# Reshaping an antibody against an ArsR-type protein

Our target was a bacterial HTH arsR-type domain-containing protein: MSPRKCVNLESSESTPVPDRSQDDAELARLAWAIAHPARVRILRLLLAQEACVCGDLVSQLDLAQSTVSQHLKILKESGLVVGEIDGVKTCYGVNPAALRRLRVLIAEF

We started from this antibody Fv, its heavy (HC) and light (LC) chains each numbered sequentially: VH: EVQLVESGGGLVQPGGSLRLSCAASGFTSSNSFTNWVRQAPGKGLEWVGEILHYSNSYTTHYAESVKGRFTISRDDSKNSLYLQMNSLKTEDTAVYYCARLDYIFSRGRWSFNEYFPWGQGTTVTVSS VL: DIVMTQTPLSLSVTPGQPASISCKSSQSVLFSGRNSELNWVLQKPGQSPQRLIYEASNRDSGVPDRFSGSGSGTDFTLKISRVEAEDVGVYYCMQYYLLLTFGQGTKLEIK

Every structure and binding effect you'll meet here was computed, not measured.

## 1. HC E50→R

Let's begin with a charge reversal. HC E50, in CDR-H2, formed a salt bridge with target R100, and it became arginine. The predicted effect on the antibody's hold: far looser.

The variant could not be placed reliably on the target. Presumably, facing one arginine with another turned attraction into repulsion. The starting design remained the parent sequence.

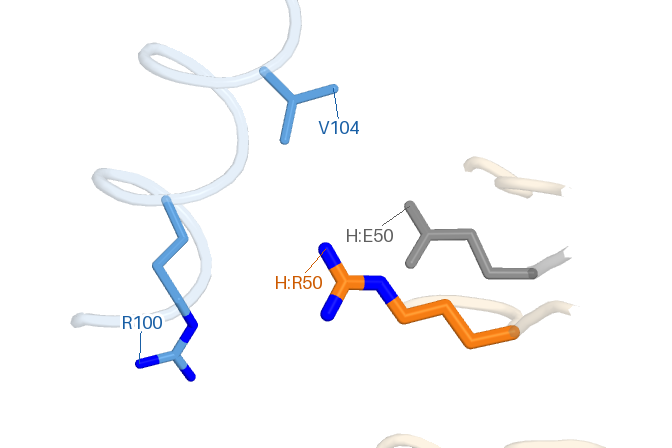
HC E50→R beside target R100 and V104, with the old side chain gray, the new one orange and target residues blue. Throughout, dashed lines are the polar contacts of just the one model drawn; a bond that most other predictions lack is treated as absent in the text.

## 2. HC F33→L

HC F33, in CDR-H1, rested against that same target R100. With leucine there, binding was expected to be on par with the parent sequence.

Leucine still lay against R100, which suggests that this contact did not require an aromatic ring. The change was not kept.

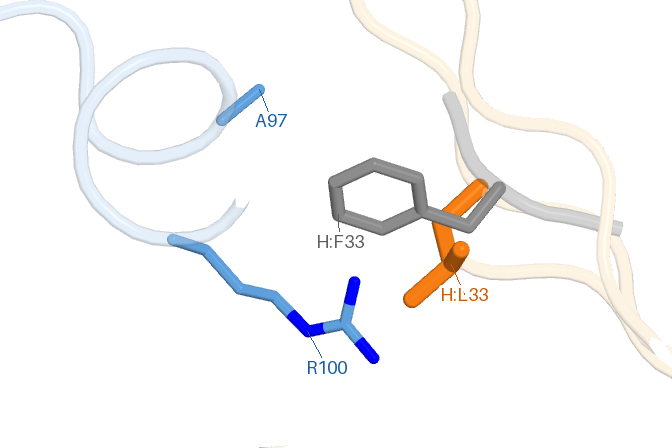
HC F33→L with target A97 and R100.

## 3. HC F105→M

Over in CDR-H3, HC F105 covered target C52 and the strand residues V82 and E84. Changing it to methionine likely left complex formation about the same.

Of those partners, methionine kept only V82. Perhaps a flexible nonpolar side chain was an adequate substitute, but the parent sequence stayed as it was.

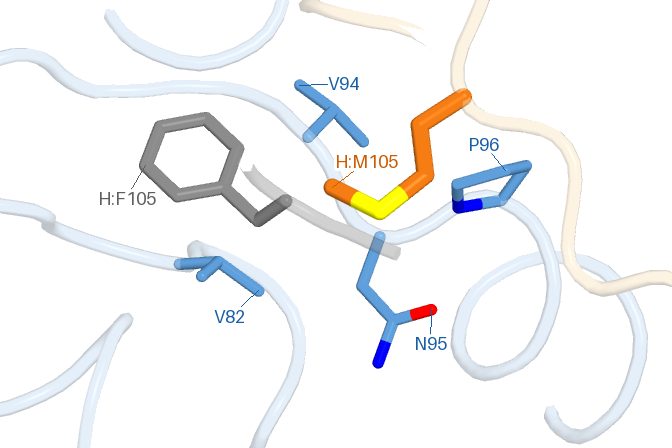
HC F105→M with target V82, V94, N95 and P96, the old binder laid onto the new pose.

## 4. HC S106→Y, LC S32→A and LC L98→V

Next came three changes at once. HC S106 had no lasting target contact, and LC S32 touched target L47. LC L98 lay against target R103, V104 and A107, its backbone hydrogen-bonded to R100. By the model's reckoning, this variant was a weaker binder than the parent sequence.

No dependable pose emerged, and the variant was dropped. The shorter, branched valine may have fitted that target helix poorly, but we can't single out any one change.

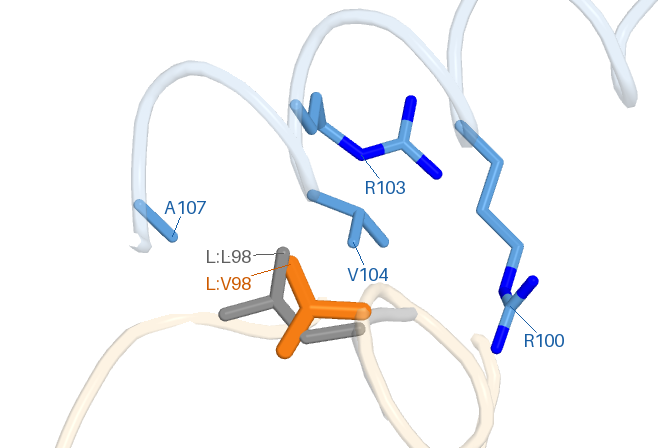
LC L98→V with target R100, R103, V104 and A107.

## 5. HC S57→T, HC F105→W and LC R34→S

HC S57 only grazed target E26, while HC F105 sat on target C52, V82 and E84. LC R34 hydrogen-bonded to the target backbone at L47 and Q49, touched A48 and formed a salt bridge with target E50. On the predictions, I'd call this combination a winner for binding.

HC W105 kept phenylalanine's partners, reached target G93 and hydrogen-bonded to E84. LC S34 hydrogen-bonded to target E50, and HC T57 made no steady contact. Elsewhere, LC G33 gained a backbone hydrogen bond with target L47, LC F31 reached V94 and HC Y54 reached R101, while LC L98 lost A107.

Tryptophan's broad ring and hydrogen-bond donor plausibly suited this partly acidic surface, though the credit belongs to the whole set. It became the parent sequence.

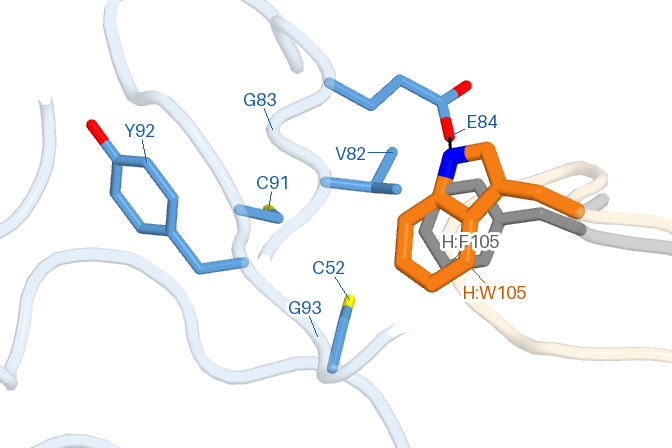
HC F105→W among target C52, V82, E84 and G93.

## 6. LC F31→W

What about tryptophan at LC F31, which nestled among target L47, V94, P96 and L99? The modelled interface was about as good as that of the parent sequence.

Tryptophan touched only L47 and P96. LC S32 also lost target L47, and LC S34 lost its backbone hydrogen bond to target E50. The contacts don't explain why those losses cost so little. Phenylalanine stayed.

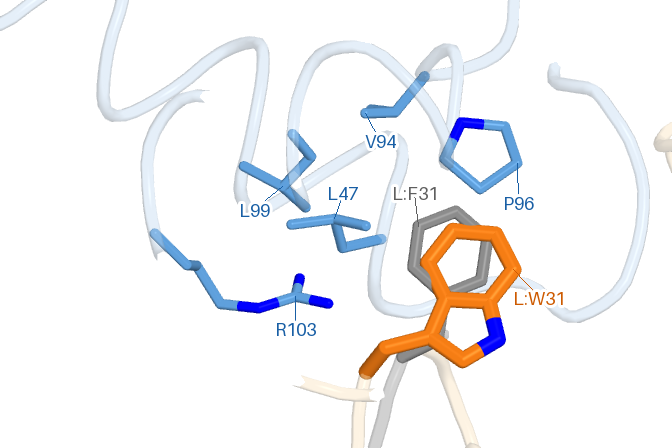
LC F31→W with target L47, V94, P96, L99 and R103.

## 7. HC G108→H

HC G108 used its backbone to hydrogen-bond with target C52 and E84. The change: glycine to histidine. The predicted hold on the target: neither appreciably tighter nor looser.

The bond to E84 disappeared, but the backbone pairing with C52 survived. The site apparently tolerated a side chain without profiting from it, and glycine was retained.

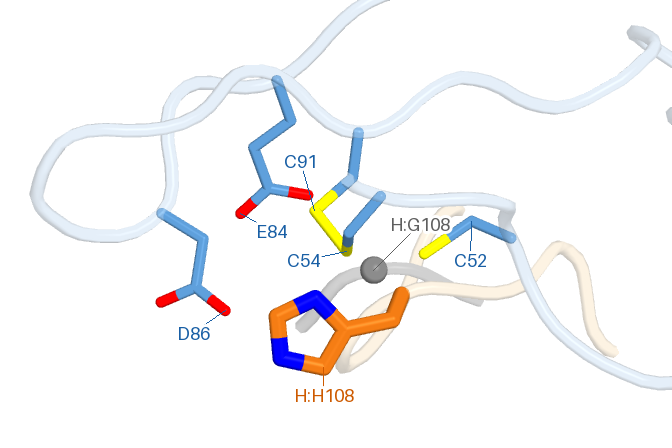
HC G108→H near target C52, C54, E84, D86 and C91.

## 8. HC F33→L

HC F33 still leaned on target R100, and leucine was tried again, now in the parent sequence from variant 5. This time, stronger binding was expected.

Leucine simply kept the R100 contact, so the contacts offer no explanation. Comparison with variant 2 suggests that a change's value can depend on the surrounding sequence. Leucine was carried forward.

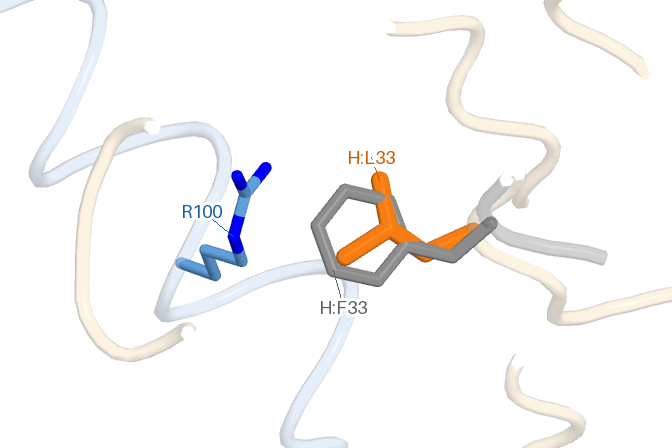
HC F33→L beside target R100.

## 9. HC Y54→A, HC R107→Q and LC S34→P

HC Y54 hydrogen-bonded to target R29 and lay across A97, A98 and R101. HC R107 just brushed target E84, and LC S34 hydrogen-bonded to target E50 through both backbone and side chain. Together, these changes likely disfavored complex formation by a wide margin.

Neither HC A54 nor HC Q107 held a steady contact. LC P34 touched target E50 without hydrogen bonds, and LC F31 lost target V94. Alanine lacks tyrosine's ring and hydroxyl, and proline has no backbone NH to donate, so either could have contributed. None of the changes was kept.

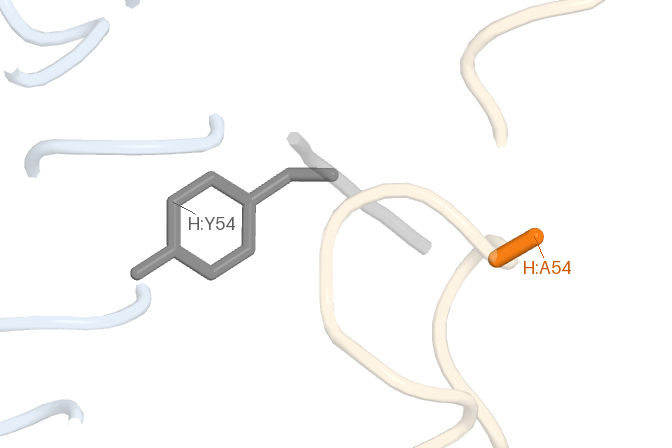
HC Y54→A, the old binder laid onto the new pose, with no target residue close enough to draw.

## 10. HC S55→D

HC S55 made only glancing contact with target G79. By the model's reckoning, the aspartate variant was a stronger binder than the parent sequence.

Aspartate lightly touched target R29 and S78. My inference is that its negative charge was drawn to R29, an attraction that needs no close packing. This became the parent sequence.

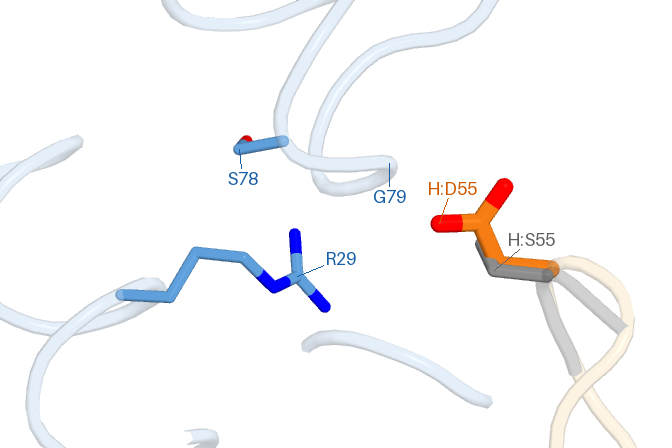
HC S55→D with target R29, S78 and G79.

## 11. HC R109→Y, HC W110→L and LC F31→E

HC R109 touched target A51. HC W110 covered target V82, N95 and P96 and hydrogen-bonded to the V94 backbone, while LC F31 occupied the patch of target L47, V94, P96 and L99. I'd call this trio a predicted loser for binding.

HC Y109 found no steady partner, and HC L110 touched V94 and P96 without the hydrogen bond. LC E31 kept L99 and gained a salt bridge to target R103. Some packing appeared elsewhere, but LC G33 and S34 lost hydrogen bonds. The new charge pair probably couldn't repay the lost aromatic contacts, although the changes weren't separated. The parent sequence stood.

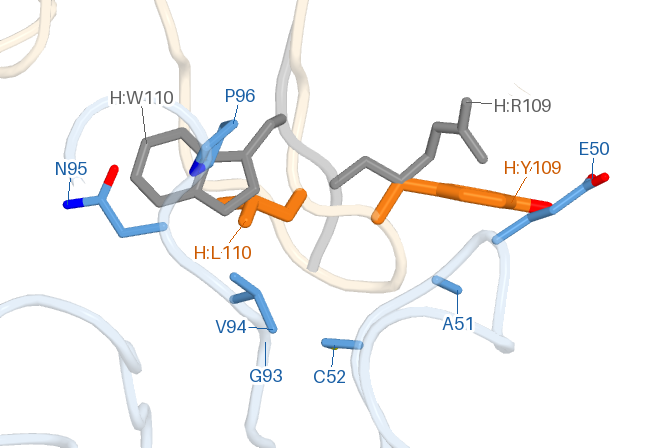
HC W110→L and HC R109→Y near target A51, C52, V94, N95 and P96.

## 12. HC Y103→R

HC Y103 rested on target P96 and A97, at the start of a helix. With arginine, the modelled interface was likely worse than that of the parent sequence.

Arginine touched N95 and P96 instead, and HC W105 and W110 lost their hydrogen bonds to target E84 and V94. The ring may have helped seat the whole loop. Arginine was set aside.

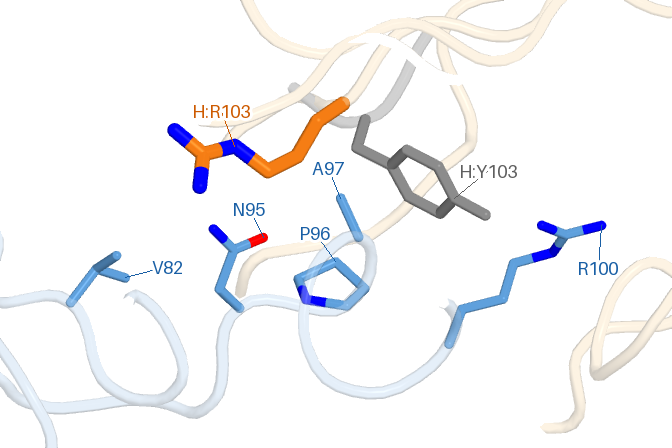
HC Y103→R with target V82, N95, P96, A97 and R100.

## 13. HC Y103→F, HC F112→T and LC G33→A

Again HC Y103 began on target P96 and A97. HC F112 had no persistent contact, and LC G33 paired with the target backbone at L47 and Q49. The computed effect of all three changes on the hold: tighter.

HC F103 kept both partners, suggesting that the hydroxyl was dispensable, and HC T112 stayed unengaged. LC A33 lost the Q49 bond, kept the L47 bond and settled against target A48. That small nonpolar contact may have helped, but no variant isolated it. All three changes were carried forward.

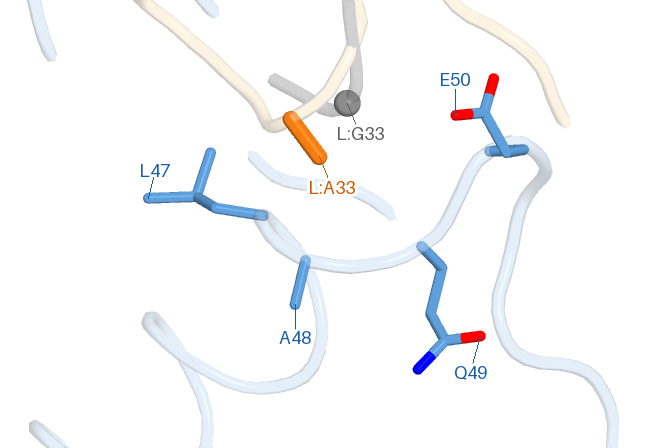
LC G33→A with target L47, A48, Q49 and E50.

## 14. HC L33→D

HC L33 lay against target R100, and here it became aspartate. Binding was expected to be far weaker than for the parent sequence.

Despite the opposite charges, aspartate scarcely reached R100. Salt bridges from HC D55 to target R29 and from LC E37 to target R103 vanished, as did the hydrogen bond from HC H61 to target R101. Since phenylalanine and leucine both served, this position probably needed nonpolar bulk against the arginine. Leucine stayed.

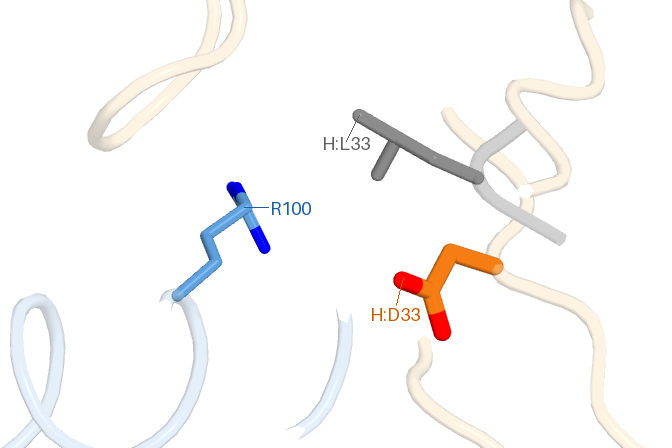
HC L33→D beside target R100.

## What the predictions favored

The best design was variant 13, predicted to bind far better than the start. It carried HC F33→L, S55→D, S57→T, Y103→F, F105→W and F112→T, plus LC G33→A and R34→S.

Here is its sequence: VH: EVQLVESGGGLVQPGGSLRLSCAASGFTSSNSLTNWVRQAPGKGLEWVGEILHYDNTYTTHYAESVKGRFTISRDDSKNSLYLQMNSLKTEDTAVYYCARLDFIWSRGRWSTNEYFPWGQGTTVTVSS VL: DIVMTQTPLSLSVTPGQPASISCKSSQSVLFSASNSELNWVLQKPGQSPQRLIYEASNRDSGVPDRFSGSGSGTDFTLKISRVEAEDVGVYYCMQYYLLLTFGQGTKLEIK

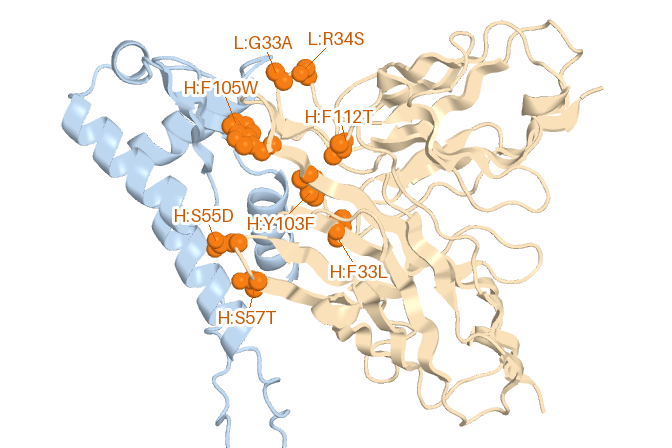
The whole final complex, with the target pale blue, the binder pale orange and side chains that differ from the start as orange spheres.

So what should you take home? The predictions favored acidic partners for the target's arginines: HC E50 for R100, HC D55 for R29 and LC E37 for R103. Alongside them went nonpolar packing, with HC L33 on target R100 and LC L98 and L99 on target V104.

They also favored aromatic rings: HC Y54 against target A98 and R101, HC W105 on the strands, and HC F103, HC W110 and LC F31 around target P96. Small residues at LC 33 and 34 accompanied gains, though only in combined changes.

By these predictions, you should avoid arginine at HC 50 or 103 and aspartate at HC 33, and be wary of stripping the rings from HC 54, HC 110 or LC 31. Put acidic groups where they can reach an arginine without sacrificing the packing around it.